# Minibinder variants against a peptidase A2 domain-containing protein

The target was a peptidase A2 domain-containing protein from an Anaerolineae bacterium.

Target sequence: MTRITLRVYRDPGQADVFLNIKRKDGGYDKRAAIVDTGAEVSLLPSFLMNVLDFRPSERGAFTIEQAGIAKQTFQAVETYITAFLEDEAGNRTNEFEILAWFADASDILLGFDGVLELAVLHLDMLNLSGYLEFL

Starting binder sequence: MLTKEEREKARRQIRRAIEASKDNGVLNLWFKGLLELLDIVEETGDEDYMREFEAVLEGDFPKYLKEHGLEYILN

Backbone model:
């Protein structure tokens, strides 16, 4: 079992962890990723398409149409990336193959498919603490 | 290592590529990402990202332009 301690914030309420994503050059790009239990698929900024190692999913490219008054849409490319989680203490998971969208975004959102769904998530906003625990 | 003049030329080419690819969502997103990568390199001076940008500019960027009939942008 591996426990990864989350960084938990107030104002705004948020939890994040380090995601180490395999690069095309064989190294890893270490970035903060926001834990997003509202997302099935993880989200990556599109500039990372030029940096990271990935393979396209069978769906590939598509347009996401958001519900709402303005009917906003955005482009995404669905891929699989290879990554592992790390906390501030240096604890690390094994590598995962994570389903992720590259899109016009500024943050990395960590969703369920291939990563959060494999963990117990504990989040205590009263004490500003939390963890992901993997088998 | 690209000079400031070479980066400005690349920026203009990438902007033209973004404009020319509005009907191809995947390609358009990729070109927008490349411009963002250049912005990050110029703001931070990150040597690894600069190296990746230069590699793309010499490889995948002209390759994708040629594959989509946009190689005139390189002139």
């Amino acid at each position: 079992m591996t426990r990864i301690t989350l960084r938990v914030y107030r104002d705004p309420g948020q939890a994040d962890v380090f995601l180490n994503i395999k690069r095309k050059d064989g190294g890893y790009d270490k970035r903060a990723a926001i834990v997003d239990t509202g997302a099935e698929v993880s989200l990556l900024p599109s500039f990372l398409m030029n940096v990271l190692d990935f393979r396209p999913s069978e769906r590939g490219a598509f347009t996401i149409e958001q519900a709402g008054i303005a009917k906003q849409t955005f482009q995404a490319v669905e891929t699989y990336i290879t990554a592992f989680l790390e906390d501030e203490a240096g604890n690390r998971t094994n590598e995962f193959e994570i389903l992720a969208w590259f899109a016009d975004a500024s943050d990395i959102l960590l969703g369920f498919d291939g990563v959060l769904e494999l963990a117990v998530l504990h989040l205590d906003m009263l004490n500003l603490s939390g963890y992901l625990e993997f088998l | 290592m690209l000079t400031k003049e070479e980066r400005e030329k690349a920026r203009r080419q990438i902007r033209r590529a973004i404009e020319a690819s509005k009907d191809n969502g995947v390609l358009n997103l990729w070109f927008k990402g490349l411009l963002e990568l250049l912005d990050i390199v110029e703001e931070t001076g990150d040597e690894d990202y600069m190296r990746e940008f230069e590699a793309v500019l010499e490889g995948d960027f002209p390759k994708y332009l040629k594959e989509h009939g946009l190689e005139y942008i390189l002139n």

All structures and effects described here were computed, with each outcome based on a model's assessment of the predicted interface and none on measurement.

## Binder helices 2 and 3 at the target surface

The binder mutation L34F left predicted affinity about the same as in the starting design. Leucine and phenylalanine both only grazed target N50 from helix 2, so the larger ring found little extra surface. Binder L37 gained contact with N50 while binder W30 lost its hydrogen bond to it, and the mutation was not kept.

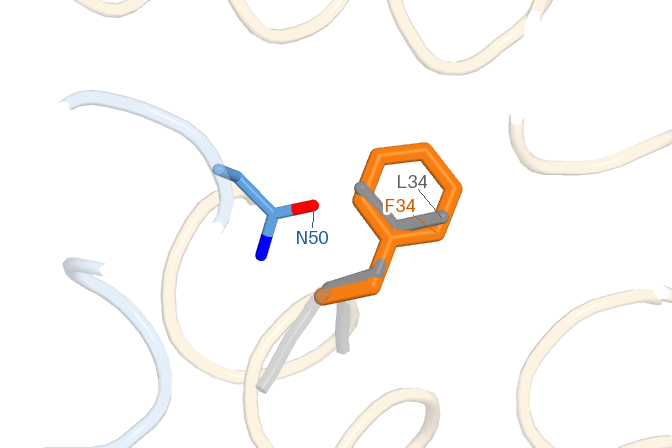
L34F near target N50, with the old side chain in gray, the new one in orange and the target in blue, as in all close-ups. Throughout, dashed lines are the polar contacts of just the one model drawn; the description keeps to bonds found in a majority of the models.

D48E, in helix 3, was predicted to be tolerated. Aspartate had hardly reached target R23, whereas the longer glutamate formed a salt bridge with it. That pairing brought no net gain, perhaps because contacts also shifted around binder L29 and Y49. D48 stayed.

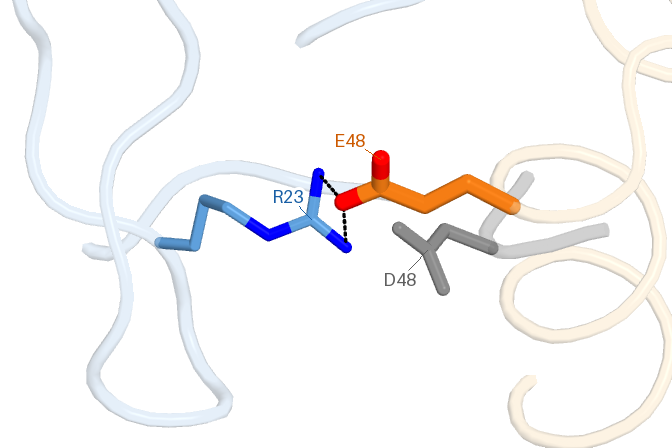
D48E beside target R23.

With W30Y, the predicted effect was neutral. Tryptophan had rested against target M49 and N50 and hydrogen-bonded to N50. Tyrosine, another aromatic residue able to donate a hydrogen bond, kept both interactions with N50 but lost M49. The starting design remained the best design so far.

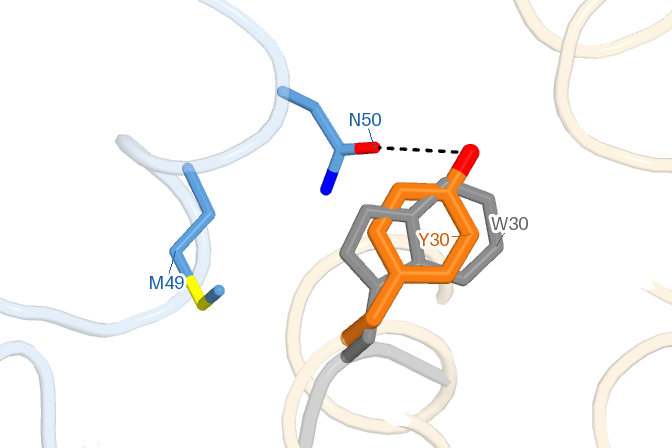
W30Y with target M49 and N50.

L29I also ranked level with the start and was not adopted. Leucine had contacted target S46, A76, A103 and D104, while the β-branched isoleucine lay against the strand residues Q75, A76 and V77. This patch appeared to accept an aliphatic side chain in more than one arrangement.

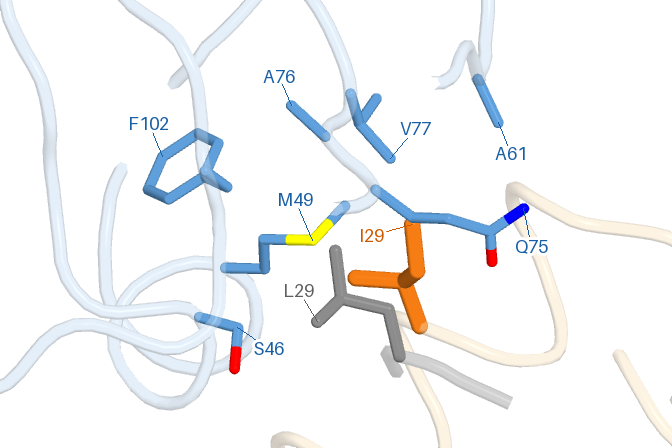
L29I among target S46, M49, A61, Q75, A76, V77 and F102.

Predicted affinity was far lower for L37E. Leucine had covered F47 and V51 on the target helix, and with glutamate the binder could no longer be placed reliably. The likely cause was the cost of stripping water from a carboxylate against nonpolar side chains that offer it no partner.

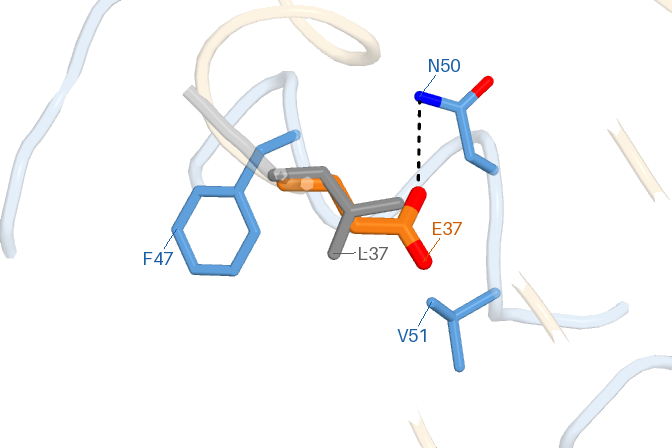
L37E facing target F47, N50 and V51.

The L29Y variant ranked worse than the start. Its binding mode was uncertain, so no new contacts could be compared with those of leucine around target S46, A76 and A103. Since isoleucine had been tolerated, the rigid, bulky ring may have fitted poorly between the target's helix and strands.

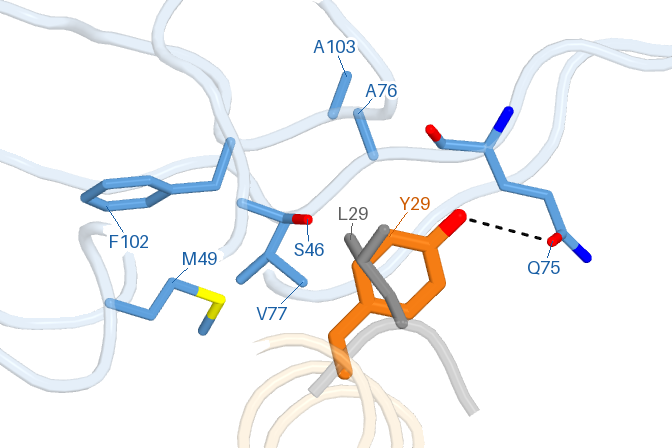
L29Y with target S46, M49, Q75, A76, V77, F102 and A103.

V56Y was predicted to be severely damaging. Valine in helix 3 had sat against target N50, and the tyrosine variant yielded no dependable model of the complex. There may have been too little room for a large ring so close to the target helix.

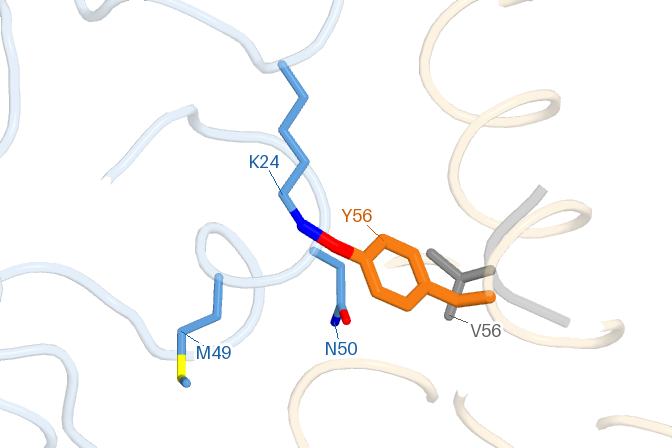
V56Y near target K24, M49 and N50.

The combination of L29M, L37F and V56T ranked far better than the start. At position 29, the flexible, unbranched methionine retained target S46, A76 and A103, gave up D104 and added M49, Q75 and V77. Phenylalanine at 37 kept target F47 and V51 and extended to N50, whereas threonine at 56 touched N50 more lightly than valine had.

Binder W30 exchanged its earlier hydrogen bond to N50 for one made through its own backbone, and also bonded to the backbone of target M49. Binder K32 gained a hydrogen bond to target Q75, although binder V26 left target A61 and binder Y49 lost its bond to target D29. Fuller coverage of the target helix and nearby strands plausibly explained the gain, but no single mutation could be credited. All three were carried forward in the best design so far.

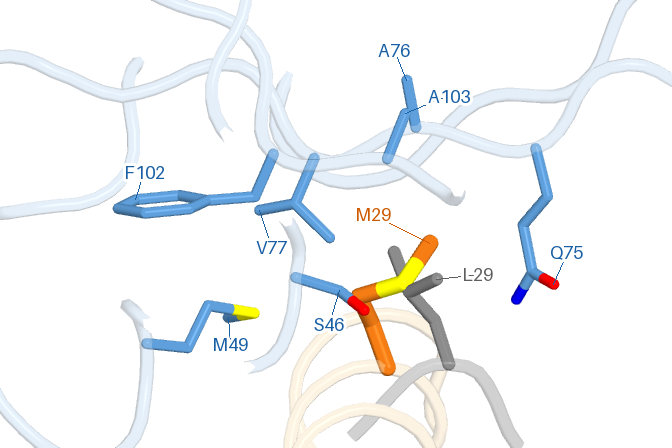
L29M among target S46, M49, Q75, A76, V77, F102 and A103.

## The charged patch and the start of helix 2

Y49D raised predicted affinity further and was retained. Tyrosine had hydrogen-bonded to target R31, while aspartate made no persistent contact with the target in this model. Direct contacts therefore did not explain the gain, though a negative charge near the arginine may have been favorable at longer range.

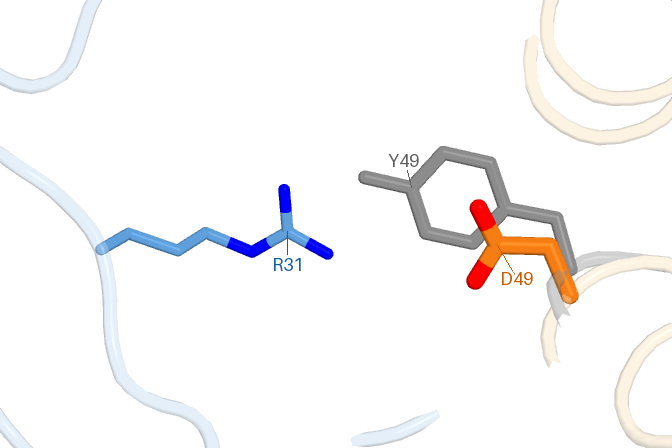
Y49D near target R31.

The predicted effect of G25P was strongly negative. Binder G25 had lain at the edge of contact with target A61, Q75 and V77, and the proline variant could not be positioned with confidence. Proline lacks a backbone amide hydrogen and has a constraining ring, so it may have distorted helix 2 or crowded the target strands.

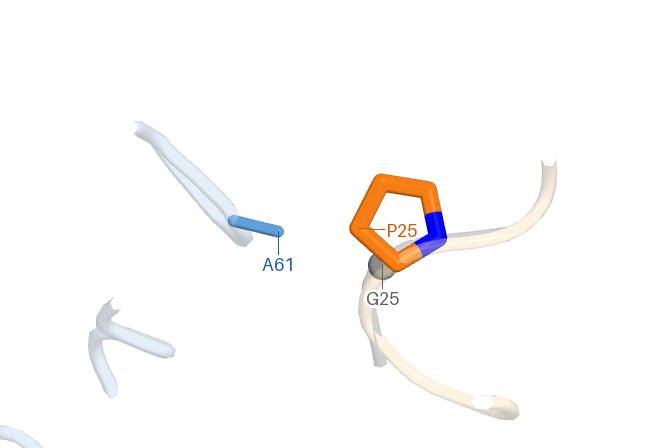
G25P opposite target A61.

E52I ranked lower than the best design so far. Glutamate in helix 3 had formed a salt bridge with target R23 and leaned on V51, despite lying near the like-charged target D25. Isoleucine removed that repulsion but lost the bridge and scarcely met V51. Binder N28 also lost a hydrogen bond to target Q75. Binder D49 now paired with target R31, but this apparently did not compensate.

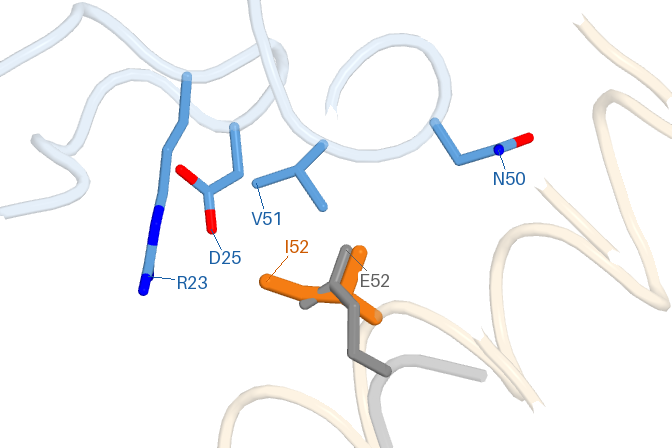
E52I with target R23, D25, N50 and V51.

At the same position, E52D was predicted to be advantageous and was carried forward. The shorter aspartate preserved the R23 salt bridge and the V51 contact, and its like-charged neighbor became target D29 instead of D25. Binder T56 settled against target N50. The D49 bridge to target R31 appeared and the N28 bond disappeared, just as with isoleucine, so those changes alone could not account for the gain. Together, the two variants suggested that a carboxylate paired with R23 mattered here.

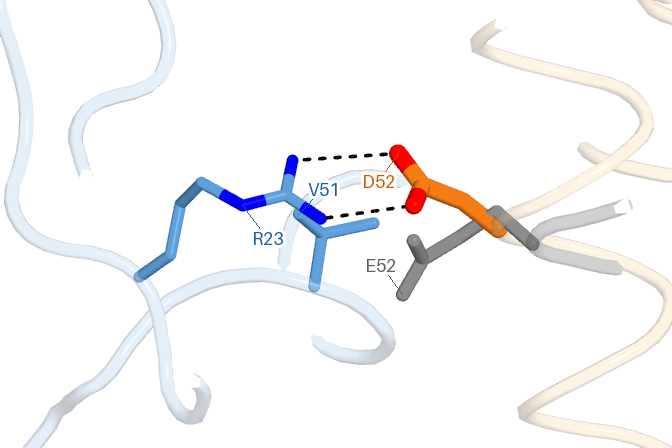
E52D with target R23 and V51.

## Helix 2 along the target helix and strands

L34F, tested again in this background, made no appreciable difference to the ranking. Both residues lay against target N50 and hydrogen-bonded to it through the binder backbone, an interaction that does not require a particular side chain. Binder T56 lost its N50 contact, and L34 was kept.

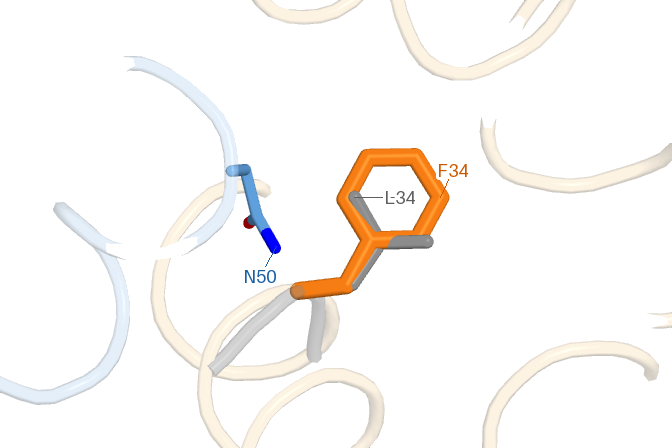
L34F beside target N50.

Predicted affinity fell sharply when V26W, M29L and D49Q were combined. Tryptophan at 26 added target F54 to valine's contact with V77, and leucine at 29 traded target Q75 for F102. Neutral glutamine at 49 lost the salt bridge to target R31. The backbone-mediated hydrogen bonds from binder W30 and L34 to the target helix also vanished. Helix 2 may have been unseated, although the responsible mutation could not be identified.

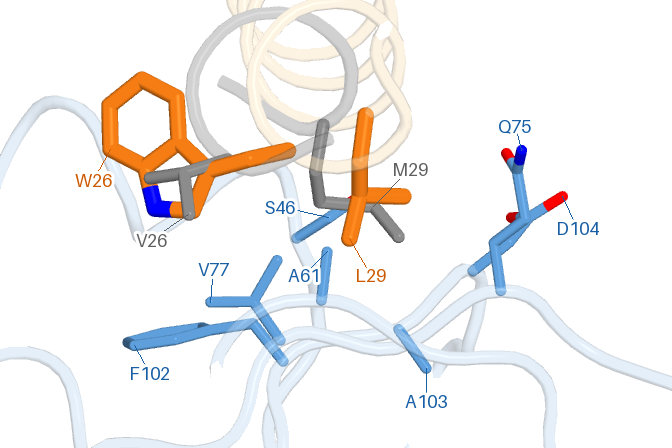
M29L and V26W with target S46, A61, Q75, V77, F102, A103 and D104.

G25L ranked worse than the best design so far. Glycine had only skimmed target A61 and V77, while leucine pressed against A61. The added contact thus came with no predicted benefit. Together with the proline result, this suggested that position 25 needed to stay small to let the helix approach the strands.

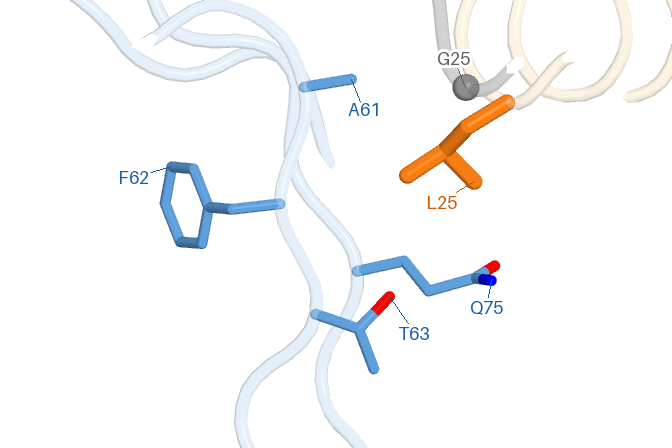
G25L with target A61, F62, T63 and Q75.

When W30Y was repeated, its predicted effect was negative. Tyrosine still contacted target M49 and N50 and hydrogen-bonded to N50, but it lost tryptophan's bond to the M49 backbone and the bond made through the binder backbone. Binder L34 and Y64 lost hydrogen bonds to target N50 and K24, respectively, while binder T56 gained one to the N50 backbone. The starting design had lacked the bond to M49, which may explain why the same mutation was tolerated there.

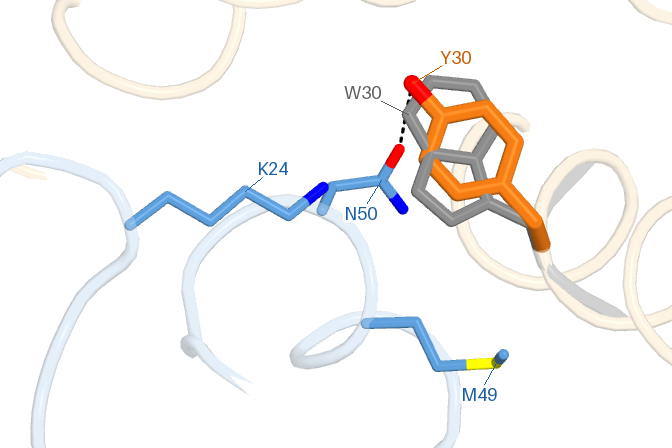
W30Y with target K24, M49 and N50.

I40V left predicted affinity essentially unchanged and was not adopted. Both side chains contacted target F47, suggesting that isoleucine's extra carbon contributed little.

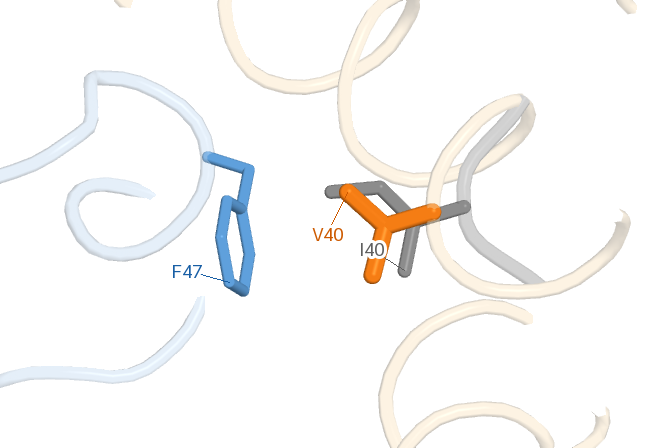
I40V against target F47.

A variant carrying G25I, W30S and F37H ranked far lower. Isoleucine at 25 met target A61, as leucine had. Serine at 30 hydrogen-bonded to target N50 but lost the indole's packing and its bond to target M49. The more polar histidine at 37 kept only target F47, leaving N50 and V51. Binder M29, K32 and L34 lost interactions as well. Crowding and reduced nonpolar coverage were both plausible causes, and their shares could not be separated.

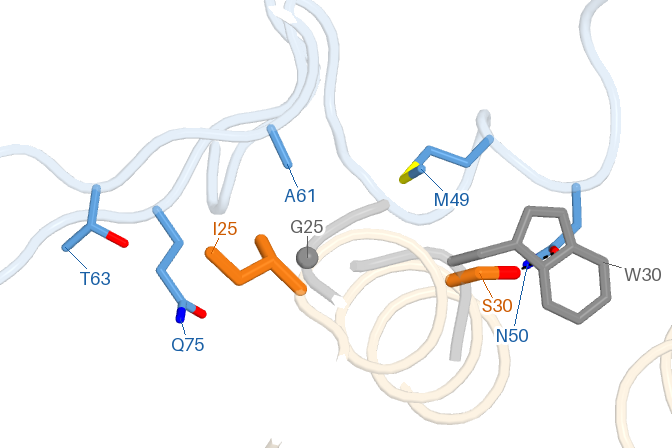
W30S and G25I with target M49, N50, A61, T63 and Q75.

Together, M29S, L34S and F37L were predicted to be damaging. Serine at 29 retained only target M49 from methionine's broad footprint, serine at 34 replaced packing against target N50 with a side-chain hydrogen bond, and leucine at 37 reached only target F47. Binder E36 gained a bond to the F47 backbone, but binder D49 lost its salt bridge and T56 its N50 contact. The smaller side chains probably buried too little surface as a group.

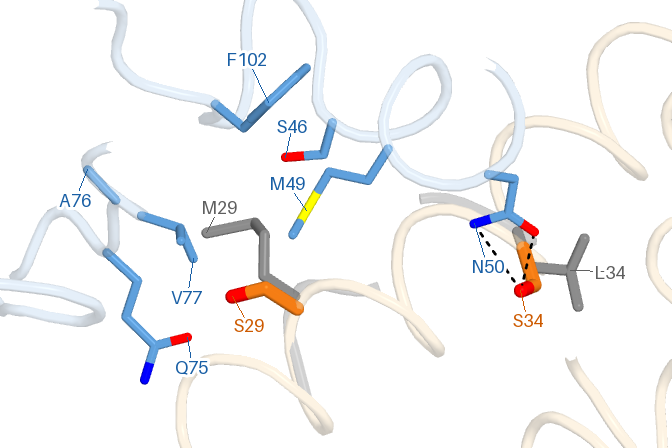
M29S and L34S with target S46, M49, N50, Q75, A76, V77 and F102.

## The complete interface

The best design overall carried L29M, L37F, Y49D, E52D and V56T. It ranked far better than the start, and its interface was predicted with confidence.

Final binder sequence: MLTKEEREKARRQIRRAIEASKDNGVLNMWFKGLLEFLDIVEETGDEDDMRDFEATLEGDFPKYLKEHGLEYILN

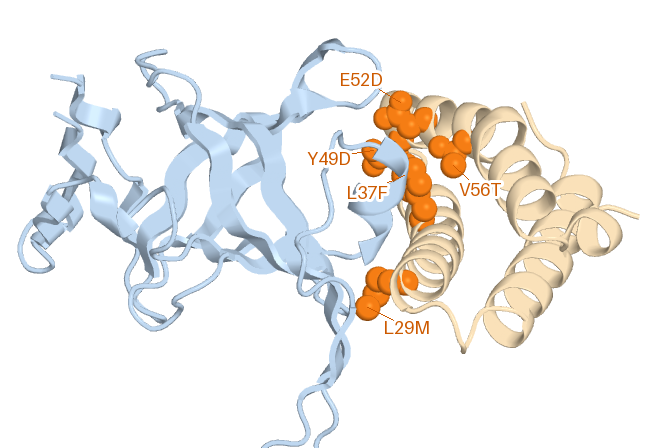
The final complex, with the target in pale blue, the binder in pale orange and side chains that differ from the start as orange spheres.

The predictions favored a nonpolar face on binder helix 2 covering the target helix and adjacent strands. This meant a flexible aliphatic residue at 29 between target S46, M49 and Q75 to V77, and a large hydrophobic residue at 37 over target F47 and V51. Methionine and phenylalanine filled these roles, though their benefit was seen only jointly with T56. Tryptophan was preferred at binder position 30 once it could hydrogen-bond to the target M49 backbone. Positions 34 and 40 accepted the conservative hydrophobic replacements tried.

On helix 3, the predictions favored aspartate at 49 and 52, opposite target R31 and R23, and a compact residue at 56 beside target N50. Binder D60 and Y64 engaged target K24, and binder K32 bonded to target Q75, but these positions were never varied. The predictions argued against replacing binder G25 with proline or a bulky residue, placing tyrosine at 29 or 56, burying a negative charge at 37, or exchanging the acid at 52 for a hydrophobic side chain.